Researcher: A glutamine on one of the target's helices lies against both chains of this antibody Fv. The target is a K Homology domain-containing protein from Emiliania huxleyi.

Target sequence: PRVLKLLFPHNSCGVVMGRGGEFIRQLITATGASVRISQPSEMIVATQERVVTISGNVAAVDAAQDAIFQRM

Starting Fv: VH: QVQLVQSGAEMKKPGSSVKVSCKASGGTYRNYRTDWVRQAPGQGLEWMGGIVPNYGLIKYAEKFQGRLTITADRATNTAYMELSSLRFEDTAIYYCARLDFSLRTPRFNFYWGQGTLVTVSS VL: DIVMTQSPLSLPVTPGEPASISCRSNQSLDEDNDGIILNWYLQRPGQSPQVLIYFISRRAPGVPDRFSGSGSGTDFTLKISRVEAEDVGVYYCMQEDIMIATFGPGTKVDIK

Backbone model:
């Protein structure tokens, strides 16, 4: 099992969510990885970043990470 | 268009095992997930487990852990389930369900096999 | 353990009228609602199931727009704006928790 934590600017978290959360759901369904975005209330105020946490087996985490970056 | 064709009906005795196949044909994606879902006579749908071959990911419902094995042969585009220590209550239609996907685009294609009746009786 | 319930379990309908089916989970899998995977399936008599709605509200290819899904948290709804005779069958909701799926008990939709 692997856990990957990424910091994204609050205003860029839409990339991970997709319209209506469709992309994040696509990632979870397709890869079996857990993909979660911290709530806006948990934002790191100093940098205005939110945490994207990806966990699962190594291949699933790698695939989810790659898909997120390709979307950027 | 993908078609899923499952192996034929099986008559089994309690304590034995059954292996059901699910072959996909017709223009399939490289990335896919296959789930197994069964339906006892007059009952609802029950998820058993699933596999994502390219990621080496296999998951089982807790009640089937230890008796169910799901595998896939990517060369023949065939998924398998094998259920051991069969009981009378395992009599059901067993379906494979397949999700073809791409991580680059938000496209999902869903397919279901025709079902395989497994009857467990003495 | 995730438990899914559906209401009603039996739904007699008149063609041309709207219909609504409720699906409820005993616990929320995602506080933000962003990761909730909730799908609806139809199984017509004698047929394999088919996907109607995935990701709460997204219609599967070929599904008529009279079908719509909505919901959040633990409560989800499938609506049929005008029931047609071909809509007879059993409707199941299903929620995934990181690939582990749980189906609801089903709602049997029949013509009155």
């Amino acid at each position: 099992p692997r856990v990957l934590k990424l910091l994204f600017p609050h205003n860029s978290c839409g990339v991970v969510m997709g319209r209506g959360g469709e992309f994040i759901r696509q990632l979870i369904t397709a890869t079996g990885a857990s993909v979660r975005i911290s709530q806006p209330s948990e934002m790191i105020v100093a940098t205005q970043e939110r945490v994207v946490t990806i966990s699962g087996n190594v291949a699933a985490v790698d695939a989810a990470q790659d898909a997120i970056f390709q979307r950027m | 268009q993908v078609q899923l064709v499952q192996s034929g009906a099986e008559m089994k005795k309690p304590g034995s095992s059954v292996k059901v196949s699910c072959k996909a044909s017709g223009g399939t994606y490289r990335n896919y997930r296959t789930d197994w879902v069964r339906q006892a006579p007059g009952q609802g749908l029950e998820w058993m487990g699933g596999i994502v071959p390219n990621y080496g990911l296999i998951k089982y419902a807790e009640k089937f852990q230890g008796r169910l094995t799901i595998t896939a042969d990517r060369a023949t585009n065939t998924a398998y389930m094998e259920l051991s220590s069969l009981r009378f209550e395992d009599t059901a239609i067993y379906y494979c369900a397949r999700l073809d996907f791409s991580l680059r685009t938000p496209r999902f294609n869903f397919y279901w096999g025709q079902g395989t009746l497994v009857t467990v009786s003495s | 353990d995730i438990v899914m319930t559906q209401s009603p379990l039996s739904l007699p309908v008149t063609p041309g009228e709207p219909a609504s089916i409720s699906c409820r989970s005993n616990q929320s899998l995602d506080e933000d609602n962003d990761g909730i995977i909730l799908n609806w399936y139809l199984q017509r008599p004698g047929q394999s199931p088919q996907v109607l709605i995935y990701f709460i509200s997204r219609r599967a290819p070929g599904v008529p727009d009279r079908f719509s899904g909505s919901g959040s948290g633990t409560d989800f709804t499938l609506k049929i704006s005008r029931v047609e005779a071909e809509d007879v069958g059993v409707y199941y909701c299903m929620q995934e928790d990181i690939m582990i799926a749980t189906f609801g008990p089903g709602t049997k939709v029949d013509i009155k």

Modeller: That is Gln26. Target residues take no prefix, while H: and L: mark the antibody's heavy and light chains, each numbered sequentially. All structures and binding changes here are computed, not measured. Each variant is compared with the baseline, the best design so far.

Researcher: H:Pro106, in CDR-H3, grazes Gln26. Rate H:P106Q as positive, negative or null for affinity.

Modeller: Null, most likely, so the baseline stays. The new glutamine hydrogen-bonds to Gln26 and rests against it, but H:Ser102 and H:Thr105 lose their backbone bonds to that residue, and H:Leu103 shifts its contacts. Gains and losses seem to cancel.

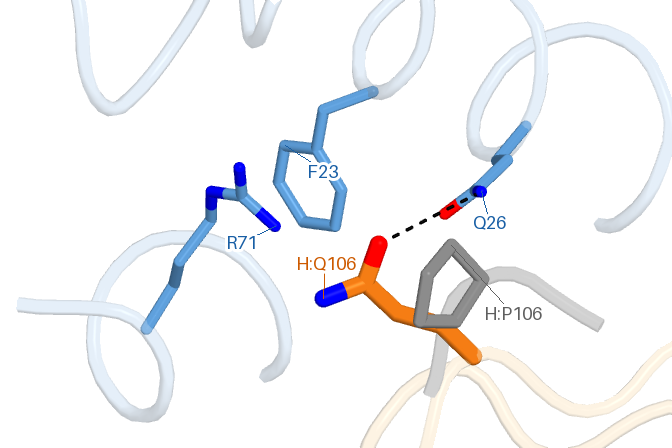
H:P106Q near Phe23, Gln26 and Arg71, with the old side chain gray, the new one orange and target residues blue. Here and below, any dashes link polar atoms that lie close in one sampled model; only those that persist from model to model count as bonds in the text.

Researcher: H:Val52, in CDR-H2, brushes Ala30, as H:Pro106 does Gln26. Should H:V52E/H:P106H be considered a downgrade?

Modeller: Yes, a predicted downgrade, with no reliable placement on the target. A charge beside Ala30's methyl group may be costly, or histidine may fit poorly; the swaps can't be separated.

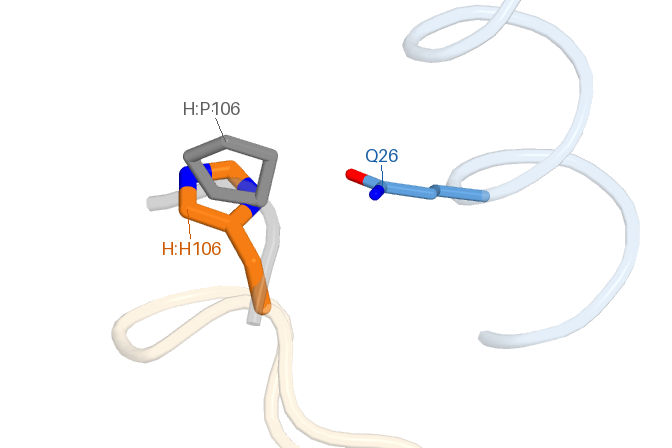
H:P106H beside Gln26.

Researcher: L:Asp30, in CDR-L1, has no lasting target contact, while L:Ile98, in CDR-L3, lies against Gly32, Ala33 and Ser34. What's L:D30S/L:I98L likely to do to binding?

Modeller: Likely diminish it, and the modelled pose becomes uncertain. Leucine branches differently and may fit that surface less well, though the aspartate could also be supporting its own loop.

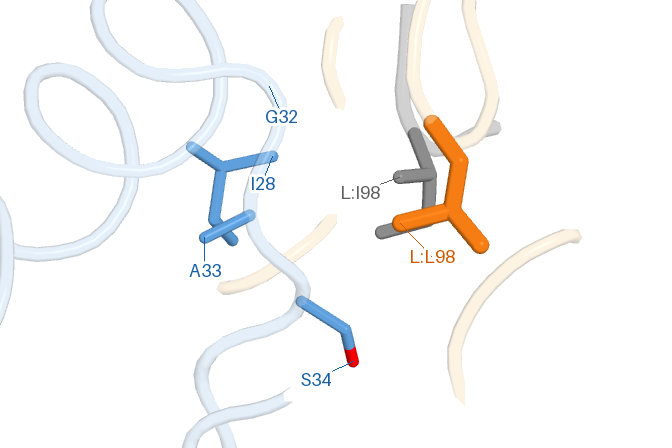
L:I98L with Ile28, Gly32, Ala33 and Ser34.

Researcher: L:Asp34, in CDR-L1, has a backbone hydrogen bond with Arg25. How does L:D34P rate for affinity?

Modeller: Positive, most likely, and it becomes the baseline. Proline rests on Ile24 instead. L:Ile36 also loses its bond to Arg25, and L:Ile37 and L:Phe55 lose touch with Ile28 and Thr29, respectively. A nonpolar ring against Ile24, perhaps with a stiffer loop, seems to outweigh those losses.

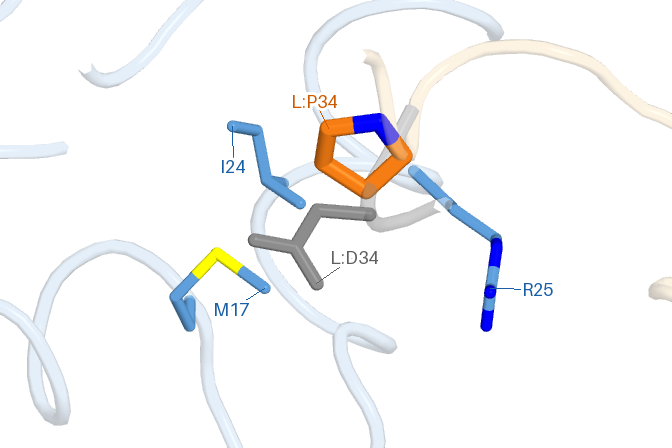
L:D34P with Met17, Ile24 and Arg25.

Researcher: In CDR-H3, H:Arg104 now only skims Gln70, and H:Phe108 covers Gln26 and Thr29. Is H:R104P/H:F108Y a step down from the baseline?

Modeller: Yes, a large predicted one, leaving no trustworthy pose. Proline could distort the loop next to H:Leu103, or tyrosine's hydroxyl could crowd the helix.

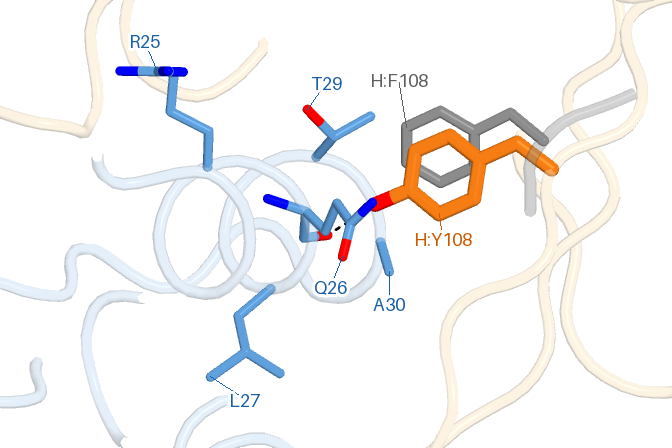
H:F108Y against the helix bearing Arg25, Gln26, Thr29 and Ala30.

Researcher: H:Leu57, in CDR-H2, leans on Gly32, and L:Asn33, in CDR-L1, on Arg36. What should we expect of H:L57F/L:N33K?

Modeller: Much weaker predicted binding, and no dependable complex. Lysine would bring positive charge up to Arg36, while phenylalanine may be too bulky against the backbone at Gly32. Either could be responsible.

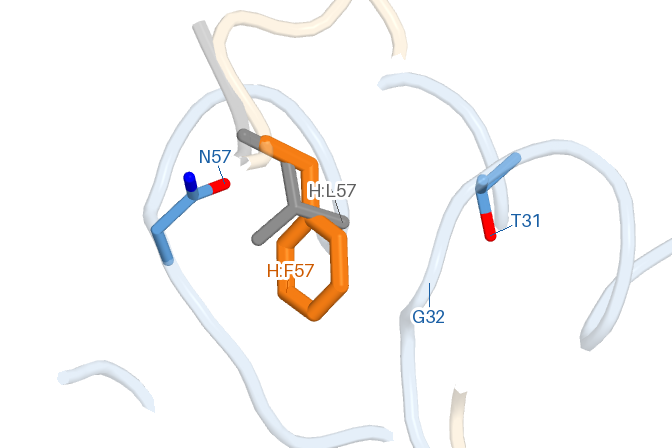
H:L57F near Thr31, Gly32 and Asn57.

Researcher: L:Ile37, in CDR-L1, sits against Arg25, and L:Ile56, in CDR-L2, makes no steady target contact. Rate L:I37T/L:I56L for affinity.

Modeller: Positive, most likely, and both swaps join the baseline. Threonine makes only light contact with Arg25, leucine stays off the target, and L:Phe55 regains Thr29. The neighbouring loops may settle better, but the contacts don't clearly explain the gain or show which swap supplies it.

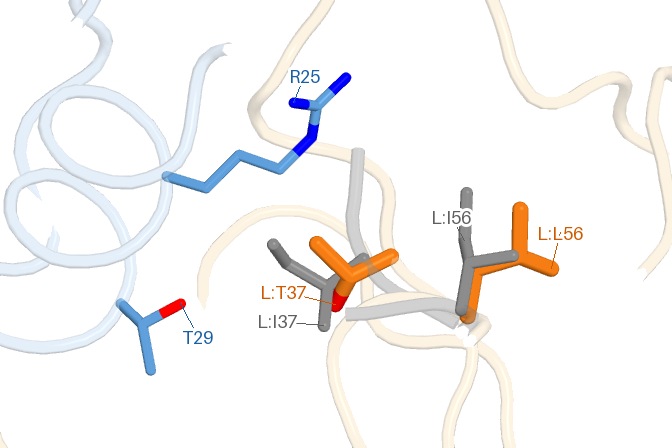
L:I37T/L:I56L with Arg25 and Thr29.

Researcher: H:Leu103 nestles against Thr31 and Ala67, and H:Pro106 now has a backbone hydrogen bond with Gln26. Would H:L103Y/H:P106S count as a downgrade?

Modeller: Yes, a steep one in the prediction, with no convincing pose. Leucine sits where two target helices meet, and tyrosine may be too large there. Serine could also loosen the loop.

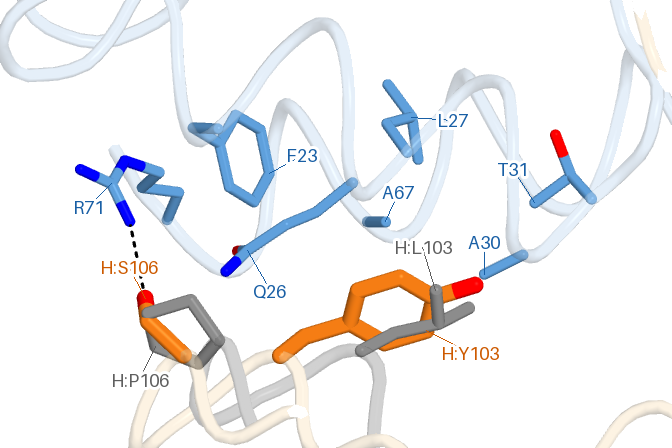
H:L103Y/H:P106S with Gln26, Leu27, Ala30, Thr31 and Ala67.

Researcher: H:Phe101, in CDR-H3, rests on Ala30. L:Asp32, in CDR-L1, has a backbone hydrogen bond with Arg36, and both touches and hydrogen-bonds to Gln39. What's H:F101K/L:D32Y likely to do to binding?

Modeller: Likely diminish it sharply; the antibody's position becomes unclear. One swap puts charge on a nonpolar contact, and the other replaces a small acid near Arg36 with a bulky ring. Both are plausible causes.

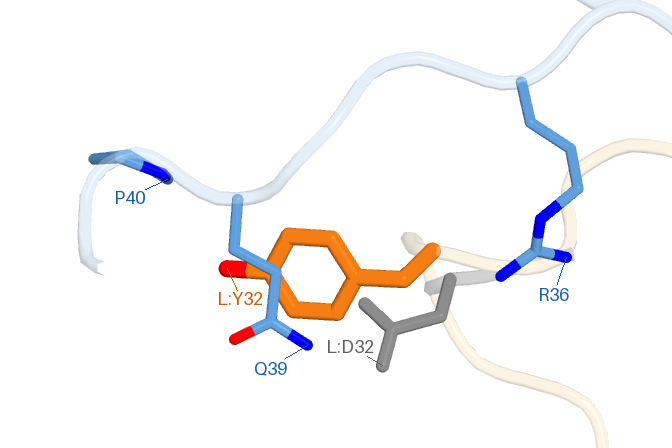
L:D32Y with Arg36, Gln39 and Pro40.

Researcher: L:Pro34 now contacts Ile24 and Ile28. Rate the reversion L:P34D as positive, negative or null.

Modeller: Strongly negative, most likely, with no credible pose. This lone swap reinforces the case for proline, whose ring presumably suits those isoleucines better than a carboxylate does. The starting design does hold a pose with aspartate, so the intervening light-chain swaps may have increased the loop's reliance on proline.

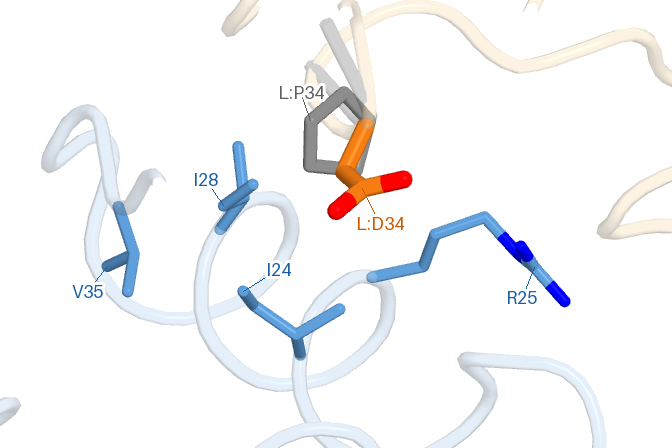
L:P34D with Ile24, Arg25, Ile28 and Val35.

Researcher: H:Tyr55, in CDR-H2, spans Thr31, Ala59, Ala60 and Ala63, with a backbone hydrogen bond to Asn57. L:Ile98 meets Ile28, Gly32 and Ser34. Should we regard H:Y55Q/L:I98N as a downgrade?

Modeller: Yes, a large predicted downgrade, and the fit is unresolved. Both swaps put polar amides on largely nonpolar surfaces, which probably sacrifices packing, though their shares are unknown.

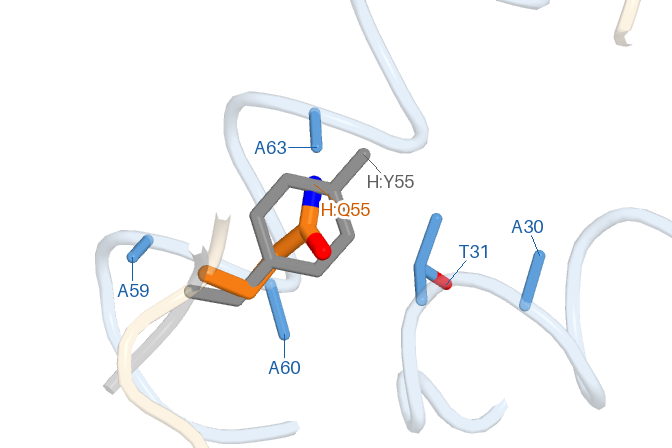
H:Y55Q with Thr31, Ala59, Ala60 and Ala63.

Researcher: H:Phe108 covers Gln26 and Thr29, and L:Arg58, in CDR-L2, forms a salt bridge with Glu22. What's H:F108M/L:R58K likely to do?

Modeller: Likely nothing much to binding, so neither swap is kept here. Methionine covers the same residues, while lysine keeps the salt bridge and lies along Glu22. Backbone bonding with Gln26 moves from H:Pro106 to H:Ser102 and H:Thr105. Each replacement seems to preserve the essential chemistry, although opposing effects could cancel.

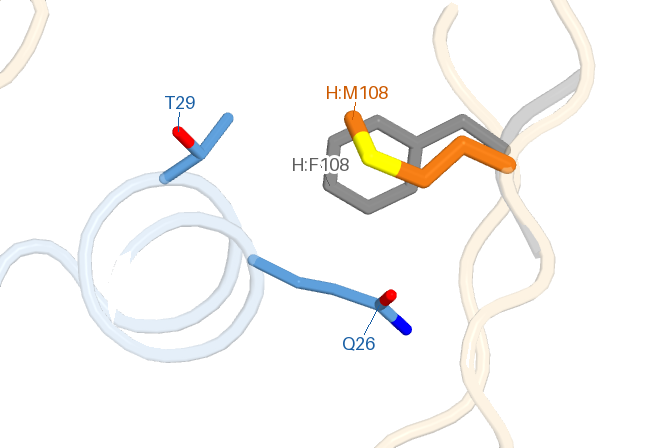
H:F108M with Gln26 and Thr29.

Researcher: H:Leu103 still touches Thr31 and Ala67, and L:Ile98 touches Ile28, Gly32 and Ser34. Rate H:L103Y/L:I98E for affinity.

Modeller: Very negative, most likely, with no settled pose. Both variants carrying H:L103Y fare badly, which suggests crowding without isolating it. Glutamate beside Ile28 could be damaging by itself.

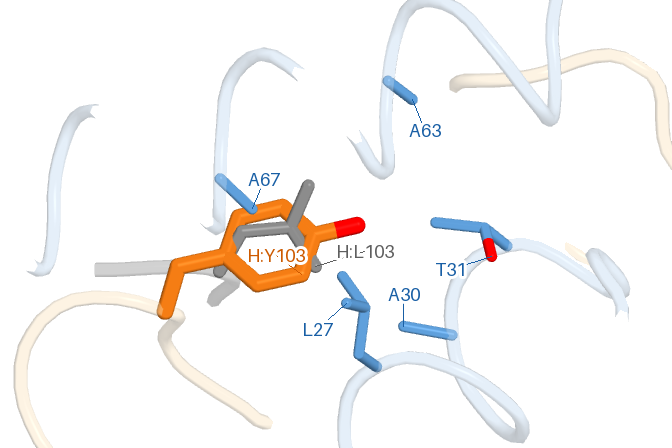
H:L103Y with Leu27, Ala30, Thr31, Ala63 and Ala67.

Researcher: H:Leu57 leans on Gly32, and L:Arg58 pairs with Glu22. We would like to know whether H:L57T/L:R58K is a downgrade.

Modeller: No, a large predicted upgrade, and both swaps enter the baseline. Threonine keeps the Gly32 contact and hydrogen-bonds to the backbone of Thr31, while lysine lies along Glu22 and retains the salt bridge. H:Leu103 gains Ala63 and L:Met99 gains Gly32, though H:Pro106 loses its bond to Gln26.

A small hydroxyl side chain suits exposed backbone at a helix end. Since L:R58K also appears in a variant with little net change, threonine is the likelier driver, but it is never tried alone.

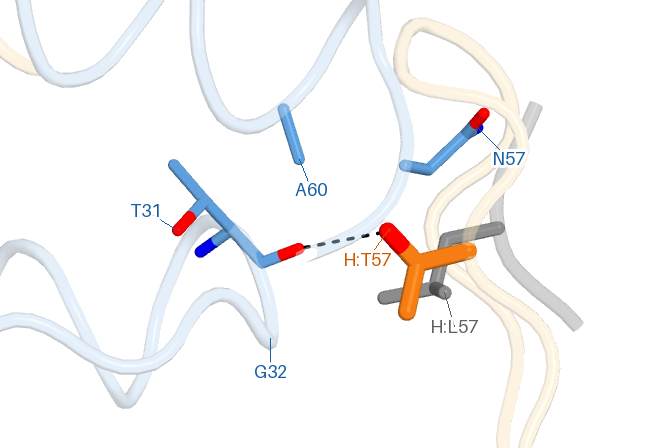
H:L57T with Thr31, Gly32, Asn57 and Ala60.

Researcher: H:Arg107, in CDR-H3, has no consistent target contact. What's H:R107S likely to do to binding?

Modeller: Likely nothing, and the baseline stands. Serine also stays clear of the target, which probably explains the indifference, although H:Leu103 loses its Thr31 contact.

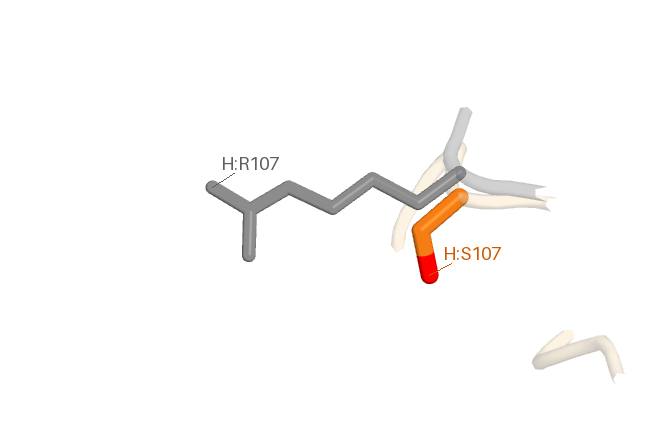
H:R107S, with no target residue close enough to draw.

Researcher: Which design is best overall?

Modeller: The one carrying H:L57T/L:D34P/L:I37T/L:I56L/L:R58K. Its predicted binding is far better than the starting design's, and its modelled interface is confident.

Final Fv: VH: QVQLVQSGAEMKKPGSSVKVSCKASGGTYRNYRTDWVRQAPGQGLEWMGGIVPNYGTIKYAEKFQGRLTITADRATNTAYMELSSLRFEDTAIYYCARLDFSLRTPRFNFYWGQGTLVTVSS VL: DIVMTQSPLSLPVTPGEPASISCRSNQSLDEDNPGITLNWYLQRPGQSPQVLIYFLSKRAPGVPDRFSGSGSGTDFTLKISRVEAEDVGVYYCMQEDIMIATFGPGTKVDIK

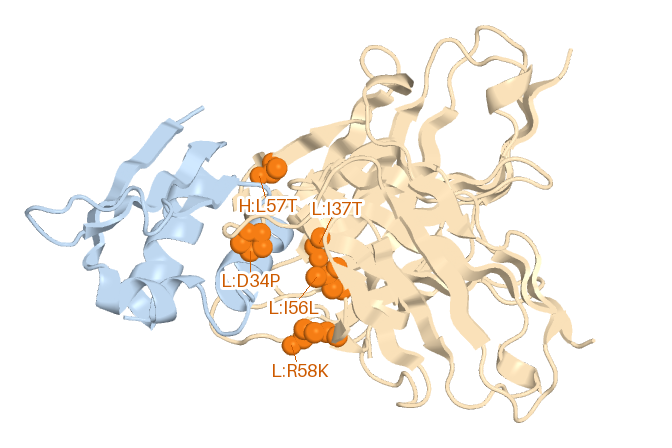
The whole final complex, with the target pale blue, the binder pale orange and side chains that differ from the start as orange spheres.

Researcher: What does this target want from a binder?

Modeller: The predictions favor nonpolar cover along its helices: H:Tyr55 over the alanine patch, H:Leu103 between Thr31, Ala63 and Ala67, H:Phe101 on Ala30, and L:Phe55 and H:Phe108 across Gln26 and Thr29, with methionine apparently tolerated at H:108. They also favor L:Ile98 against Ile28 and, with the most direct evidence, L:Pro34 beside Ile24.

Polar groups are favored where they have partners. H:Thr57, H:Arg33 and H:Lys59 bond to the target's backbone around the helix end, a positive charge at L:58 meets Glu22, and the small L:Asp32 and L:Asn33 lie by Gln39 and Arg36.

The predictions argue against charges or amides on the nonpolar patches, bigger rings at H:57 or H:103, and positive charge near Arg36, though these warnings rest mostly on paired swaps. An added hydrogen bond to Gln26 brings no evident benefit when neighbouring bonds are lost with it.